How does an antibody grip a surface where greasy side chains sit right beside charged ones? Covering a leucine is usually rewarding, but covering a lysine or an aspartate strips away water that something must replace. That is the problem posed by this site on a phosphotyrosine protein phosphatase I domain-containing protein.

The target sequence: MKVLFICNQNQNRSKTAEELFKDRFETKSAGLYNERPVTEKELFWADAIIVMEDEQRSEIAKRFPKKYMQKRILSLGIPDIYHYNQAELIELLNSKINKLL

The starting antibody Fv: VH: EVQLQQSGAELVRPGALVKLSCKASGFTFTNYEIHWVKQRPEQGLELIGWILPSFGRIIYDPKFQDKASITADTSSNTAYLQLSSLTSEDTAVYYCAREDSGFSLYWGQGTTLTVSS VL: DIKMTQSPSSMSASLGESVTITCKASRDIINVLSWYQQKPWKSPKTLIYYASRLADGVPSRFSGSGSGQDYSLTISSLESDDTATYYCLQGFDRLETFGSGTKLELK

Modelled complex:
Amino acid sequence: MKVLFICNQNQNRSKTAEELFKDRFETKSAGLYNERPVTEKELFWADAIIVMEDEQRSEIAKRFPKKYMQKRILSLGIPDIYHYNQAELIELLNSKINKLL
Amino acid sequence: EVQLQQSGAELVRPGALVKLSCKASGFTFTNYEIHWVKQRPEQGLELIGWILPSFGRIIYDPKFQDKASITADTSSNTAYLQLSSLTSEDTAVYYCAREDSGFSLYWGQGTTLTVSS
Amino acid sequence: DIKMTQSPSSMSASLGESVTITCKASRDIINVLSWYQQKPWKSPKTLIYYASRLADGVPSRFSGSGSGQDYSLTISSLESDDTATYYCLQGFDRLETFGSGTKLELK
Repeated sequence: MKVLFICNQNQNRSKTAEELFKDRFETKSAGLYNERPVTEKELFWADAIIVMEDEQRSEIAKRFPKKYMQKRILSLGIPDIYHYNQAELIELLNSKINKLL
Repeated sequence: EVQLQQSGAELVRPGALVKLSCKASGFTFTNYEIHWVKQRPEQGLELIGWILPSFGRIIYDPKFQDKASITADTSSNTAYLQLSSLTSEDTAVYYCAREDSGFSLYWGQGTTLTVSS
Repeated sequence: DIKMTQSPSSMSASLGESVTITCKASRDIINVLSWYQQKPWKSPKTLIYYASRLADGVPSRFSGSGSGQDYSLTISSLESDDTATYYCLQGFDRLETFGSGTKLELK
């Protein structure tokens, strides 16, 4: 399964998730508000799109309304307060992904 | 506007089967968890289980495993709760609620089920 | 299975007072906890999510705090409209669990 992880800056949450789950899924990550925002090609590539906060899911709906309607998009509810590979972030990611997938 | 419209009140006899409905609108139904919650008169809230249609994910509280069946019809954006072998213990208000990882929970209006001889 | 221990089960307080309701989880739930208010004959209403974030339209006299296993809801400057039952919910694992509820009555 191809999984695209998205957060705002693609530095901590989505990058941690991409690396953490690379042995379970084919993973990529992207940002919404960084220098190179997520593209429609990346959304097309994904079987599942996993955002960190519900606002990010809403933003994808605004930028890519057709892909939003066609794709499985889930929000994990993980706020932007964690560093790359922080232990609490890893535990949250594992719990949320095991719950949903 | 997010809406969860639940089916009307039910008065049923012991041993019967009932199917309660929860029709969703204003959001992409298949991408959200739909929870079913039981509340007996003057009692607390109990999770029955939840469904995430896009991944075919269904989870039950073990005490409801043999009582409840949760399904969804993605063509009508409707979740269902089926309750079997009804007893007086099943007399309660049943809520459906949308949850996405604890951000916010939007509740339906509830369906009152009365099991009476 | 994560057990939520909510206390007190009921309380009475006067207008303008401050009250605190607590929930203790049987394990660290990393702030994946929400608080709900339920008035008689009404559906529950979200007050707080992610332990401390105020839901839209909820007065700022409601606040949430805590981390790890220990969480609190504080209602300051109590008003008569605050008469309700309050519940916590952990959303950390697959089987989400409610606290047993706290019935708050104004004197």

Every structure and binding effect described here is computed, and none has been measured. Each candidate is compared with the parent, the best design up to that point. Numbering runs sequentially along each chain. Antibody residues are marked heavy or light, and unmarked residues belong to the target.

## Heavy 28 and light 30

What happens when heavy Thr28 to Asn is paired with light Ile30 to Arg? The threonine grazes Tyr68, while the isoleucine rests against Glu88, Glu91 and Leu92.

Predicted binding is weaker. Heavy Asn28 hydrogen-bonds to the Tyr68 backbone, and light Arg30 forms a salt bridge with Glu91. But the Glu88 contact disappears, as does light Arg27's bridge to Glu91. The new arginine may merely displace an existing partner, though either substitution could be responsible.

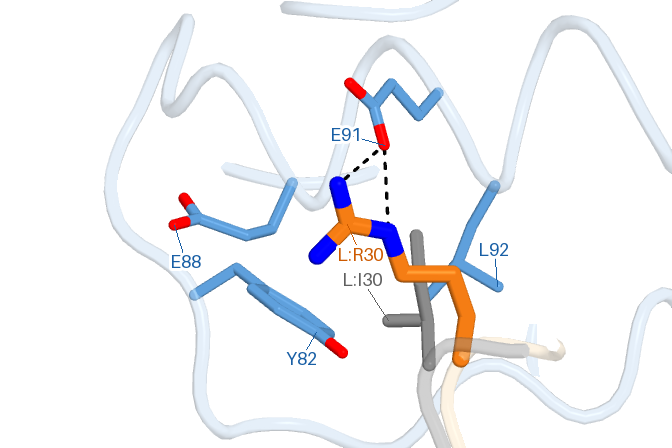
Light Ile30 to Arg near Glu88, Glu91 and Leu92, with the old side chain gray, the new one orange and target residues blue. Only one of the repeated predictions is pictured each time, with dashes for its possible hydrogen bonds; the description keeps to bonds found in a majority of the models.

## Heavy 50

Can tyrosine stand in for the tryptophan that lies against Lys99? The substitution is heavy Trp50 to Tyr.

This candidate ranks lower. The smaller ring scarcely reaches Lys99, which suggests that tryptophan's broad face is better at covering the lysine's long carbon chain.

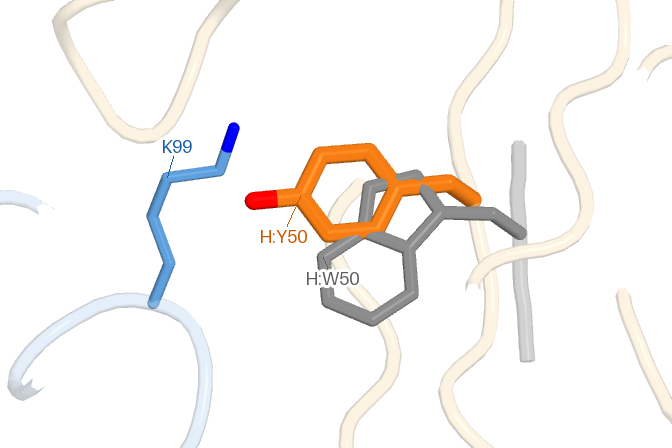
Heavy Trp50 to Tyr beside Lys99.

## Heavy 100

Heavy Asp100 sits close to another acid, Asp54. What does heavy Asp100 to Gln do?

It is predicted to boost binding, and this candidate becomes the parent. The glutamine only brushes Asp54, so the gain probably comes from removing repulsion between negative charges while keeping a polar side chain.

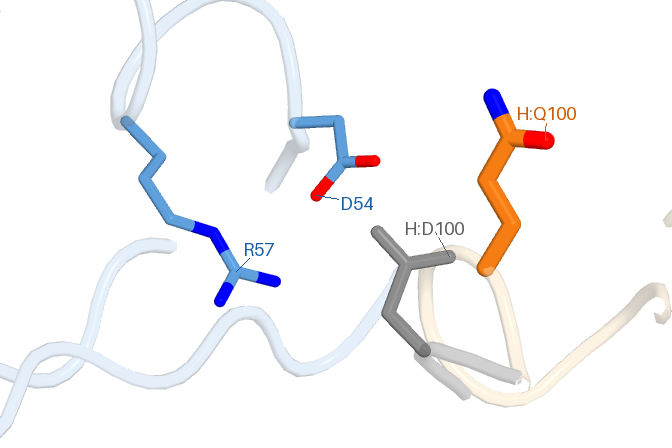
Heavy Asp100 to Gln with Asp54 and Arg57 of the target.

## Light 96

Light Glu96 makes a salt bridge with Lys99. How does light Glu96 to Val fare?

Predicted binding is far weaker, and the model cannot place the antibody with confidence. A likely explanation is that the lysine, enclosed by antibody side chains, needs a countercharge that valine cannot supply.

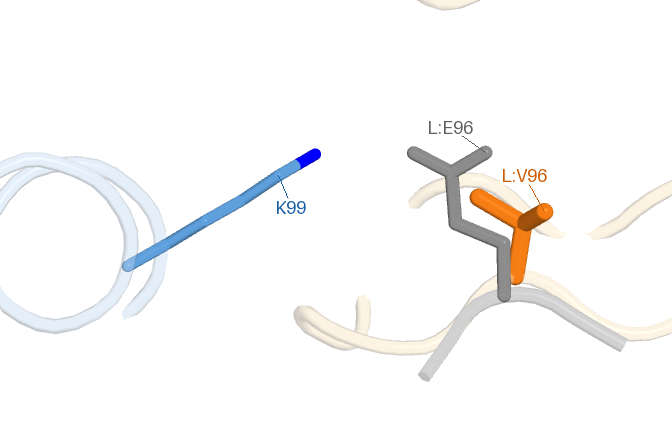
Light Glu96 to Val beside Lys99.

## Light 94

In the parent, light Arg94 lies along Lys99. What is the effect of light Arg94 to Ile?

The predicted effect is strongly negative. Isoleucine still packs against Lys99, so the contacts do not explain the drop. Arginine's reach or charge may matter to the surrounding loop.

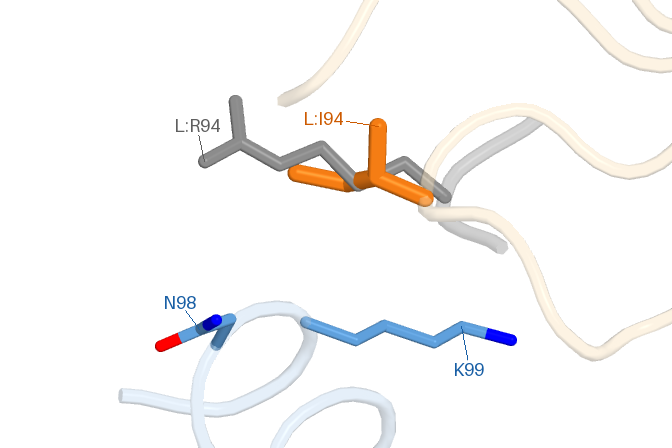
Light Arg94 to Ile near Asn98 and Lys99.

## Heavy 52 and 103

Heavy Leu52 nestles against Leu74 and Leu100, and heavy Phe103 touches Gly77. What follows from heavy Leu52 to Ile together with heavy Phe103 to Val?

The ranking is essentially unchanged, and the parent stays. The isoleucine makes only glancing contact with the leucines, and the valine has no consistent partner. Both positions seem to have some latitude, unless opposing effects cancel.

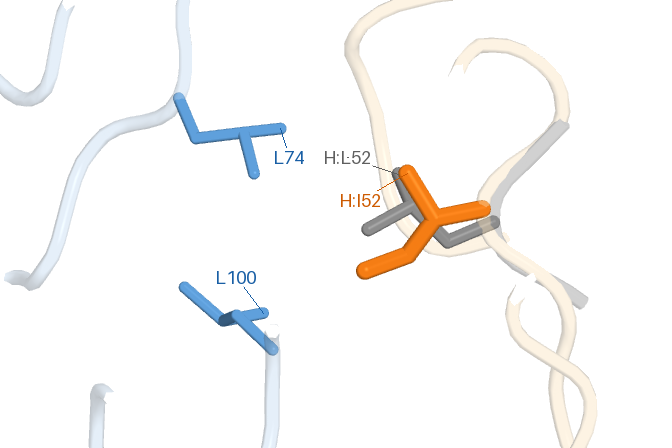
Heavy Leu52 to Ile facing Leu74 and Leu100.

## Heavy 101

Heavy Ser101 hydrogen-bonds to Asp54. What if its hydroxyl is removed by heavy Ser101 to Ala?

The candidate ranks lower. Alanine hardly meets Asp54, and heavy Gly102 loses its backbone hydrogen bond to Lys96, although heavy Phe103 picks up Leu76. In this parent, the hydroxyl may help hold the CDR-H3 loop in position.

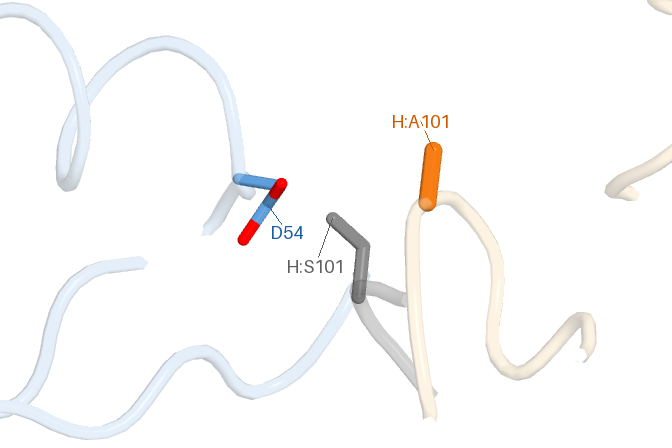
Heavy Ser101 to Ala near Asp54, with the old binder laid onto the new pose.

## Heavy 55

Heavy Phe55 fits among Met1, Ala48, Arg72, Leu74 and Leu101. How does heavy Phe55 to His compare?

Predicted binding falls sharply, with no reliable pose. Histidine is aromatic too, but it is smaller and more polar, probably a poor match for this largely hydrophobic pocket.

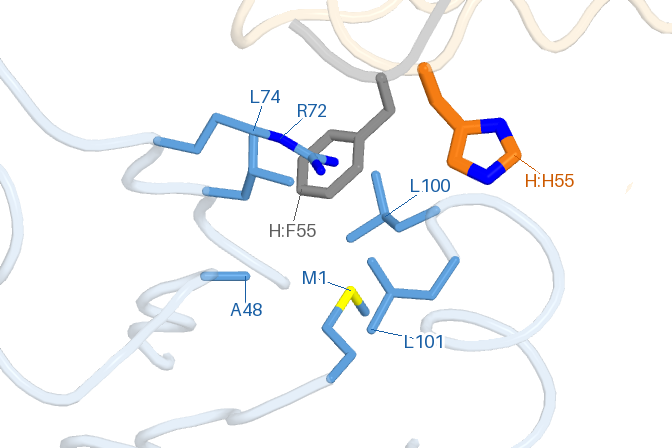
Heavy Phe55 to His among Met1, Ala48, Arg72, Leu74, Leu100 and Leu101.

## Heavy 31 and 57

What about heavy Asn31 to Glu with heavy Arg57 to Lys? The asparagine packs against Ile73 and bonds to its backbone, while its own backbone bonds to target Arg57. Heavy Arg57 hydrogen-bonds to the backbone of Asn98 and Lys99.

The pair is predicted to diminish binding greatly, and the pose becomes uncertain. Glutamate cannot donate a hydrogen bond as asparagine does, and lysine lacks arginine's spread of donors. Either could upset the backbone contacts.

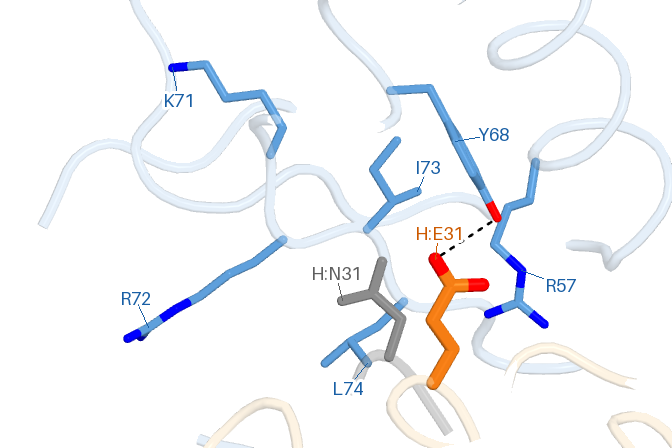
Heavy Asn31 to Glu near target Arg57, Lys71, Arg72 and Ile73.

## Heavy 103

Heavy Phe103 rests on Gly77. What does adding a hydroxyl, through heavy Phe103 to Tyr, accomplish?

Predicted binding is stronger, so the tyrosine joins heavy Gln100 in a new parent. It only skims Asp54, while heavy Gln100 gains a hydrogen bond to the Ser75 backbone. Other polar contacts lapse, including light Arg53's salt bridge with Glu53. The loop may settle more comfortably, but the contacts give no clear reason.

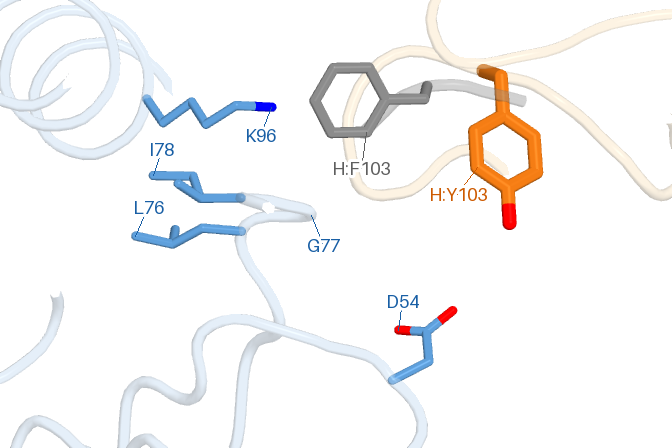
Heavy Phe103 to Tyr near Asp54, Leu76, Gly77 and Lys96.

## Heavy 55 again

How does heavy Phe55 to Arg play out in the pocket formed by Met1, Ala48, Arg72, Leu74 and Leu101?

It ranks far lower. The arginine touches Leu101 and bonds to its backbone, but abandons the rest of the hydrophobic lining and brings positive charge close to Arg72. Heavy Ser54 also loses its bond to Arg72. As with histidine, a polar group seems a poor substitute for the phenyl ring.

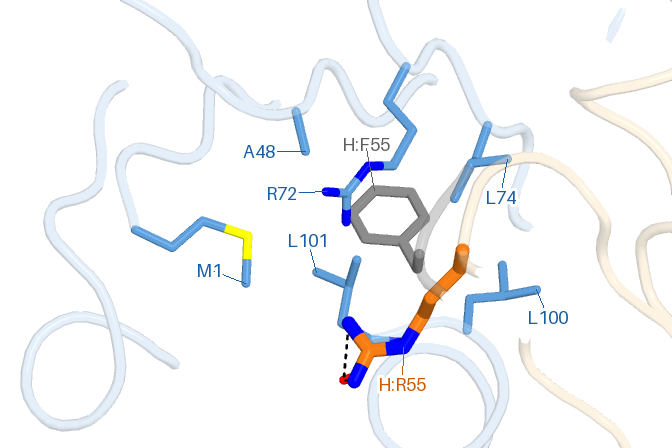
Heavy Phe55 to Arg among Ala48, Arg72, Leu74 and Leu101.

## Light 30 and 91

Light Ile30 contacts Glu88, Glu91 and Leu92, and light Gly91 just reaches Lys99. What comes of light Ile30 to Phe plus light Gly91 to Ser?

The predicted effect is negative. Both new residues keep their predecessors' partners, so the cause is not evident. The added bulk may fit less well at either position.

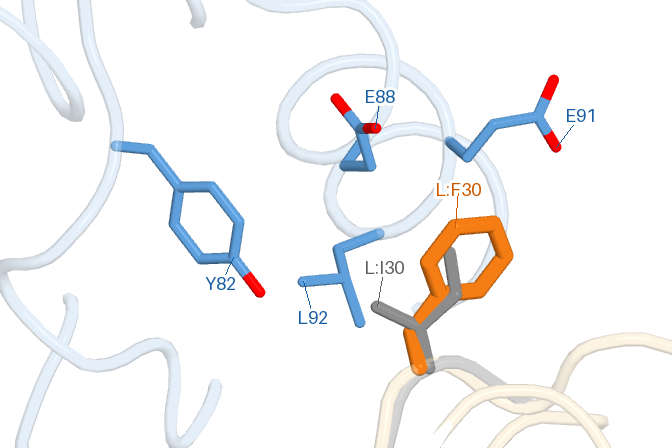
Light Ile30 to Phe near Tyr82, Glu88, Glu91 and Leu92.

## Light 50 and 92

How do light Tyr50 to Trp and light Phe92 to Met perform together? The tyrosine lies on Pro79. The phenylalanine covers Leu92 and Ser95, bonding to the latter through its backbone.

Predicted binding weakens. The old contacts persist, with tryptophan also reaching Leu92 and methionine reaching Glu91. Elsewhere, however, heavy Glu99 loses its salt bridge to Lys99 and heavy Gln100 its bond to Ser75. Extra local contact may come at the expense of overall fit.

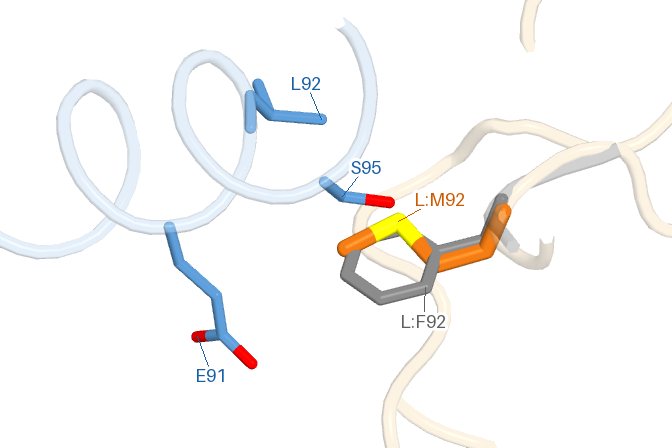
Light Phe92 to Met against Glu91, Leu92 and Ser95.

## Heavy 99 and 101

Heavy Glu99 pairs with Lys99, and heavy Ser101 now hydrogen-bonds to the backbone of Ser75 and Gly77. What results from heavy Glu99 to Leu with heavy Ser101 to Ala?

This candidate ranks much lower, and no trustworthy pose emerges. Removing a charge and a hydroxyl together may unsettle the loop, but their shares cannot be separated.

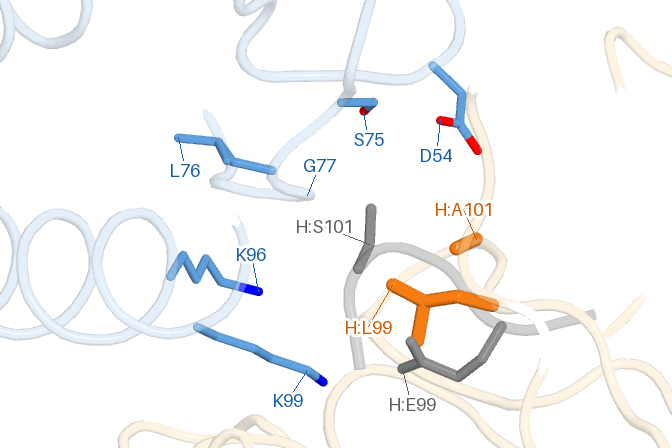
Heavy Ser101 to Ala and heavy Glu99 to Leu near Ser75, Gly77 and Lys99, with the variant laid onto the earlier design's pose.

## Heavy 101 and 103

What if heavy Ser101 to Ala comes with heavy Tyr103 to Asn? The serine bonds to the Ser75 and Gly77 backbone, while the tyrosine skims Asp54.

The predicted effect is positive, and both substitutions are kept. Heavy Ala101 packs on Leu76 and bonds to Lys96 through its backbone, while heavy Asn103 lightly touches Gly77 and Lys96. Heavy Gln100 trades its Ser75 hydrogen bond for packing against Leu74 and Ser75, and the backbone of light Gly91 engages Lys99. Heavy Glu33 and heavy Glu99 lose their bridges to that lysine.

Since alanine ranked lower in earlier settings, its value probably depends on its neighbors. A smaller residue at heavy 103 may let the loop reseat itself, though neither substitution earns the credit alone.

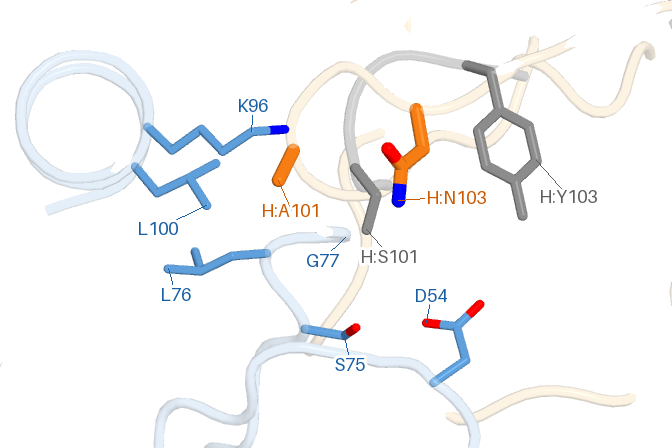
Heavy Ser101 to Ala and heavy Tyr103 to Asn near Ser75, Leu76, Gly77 and Lys96.

## What this target wants

The best design carries heavy Asp100 to Gln, heavy Ser101 to Ala and heavy Phe103 to Asn. It ranks far above the start, with a confidently predicted interface.

Its sequence: VH: EVQLQQSGAELVRPGALVKLSCKASGFTFTNYEIHWVKQRPEQGLELIGWILPSFGRIIYDPKFQDKASITADTSSNTAYLQLSSLTSEDTAVYYCAREQAGNSLYWGQGTTLTVSS VL: DIKMTQSPSSMSASLGESVTITCKASRDIINVLSWYQQKPWKSPKTLIYYASRLADGVPSRFSGSGSGQDYSLTISSLESDDTATYYCLQGFDRLETFGSGTKLELK

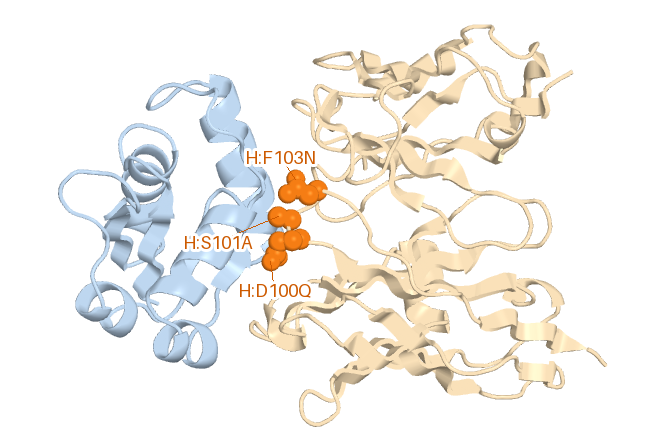
The final complex, with the target pale blue, the binder pale orange and side chains that differ from the start as orange spheres.

The predictions favor a hydrophobic ring at heavy 55, filling the pocket beside Leu74 and Leu101. Around Lys99 they favor a broad tryptophan at heavy 50, an acid at light 96 and, for less obvious reasons, arginine at light 94. Not every salt bridge to that lysine appears necessary.

In CDR-H3, they favor a neutral polar residue at heavy 100, with alanine at heavy 101 when asparagine occupies heavy 103. Paired substitutions give weaker grounds for keeping the backbone-binding heavy Asn31 and heavy Arg57, along with the packing of light Ile30, light Tyr50 and light Phe92.

The modelled liabilities are an acid at heavy 100 facing Asp54, polar or positive groups in the heavy 55 pocket, and aliphatic replacements for the charged residues at light 94 and light 96.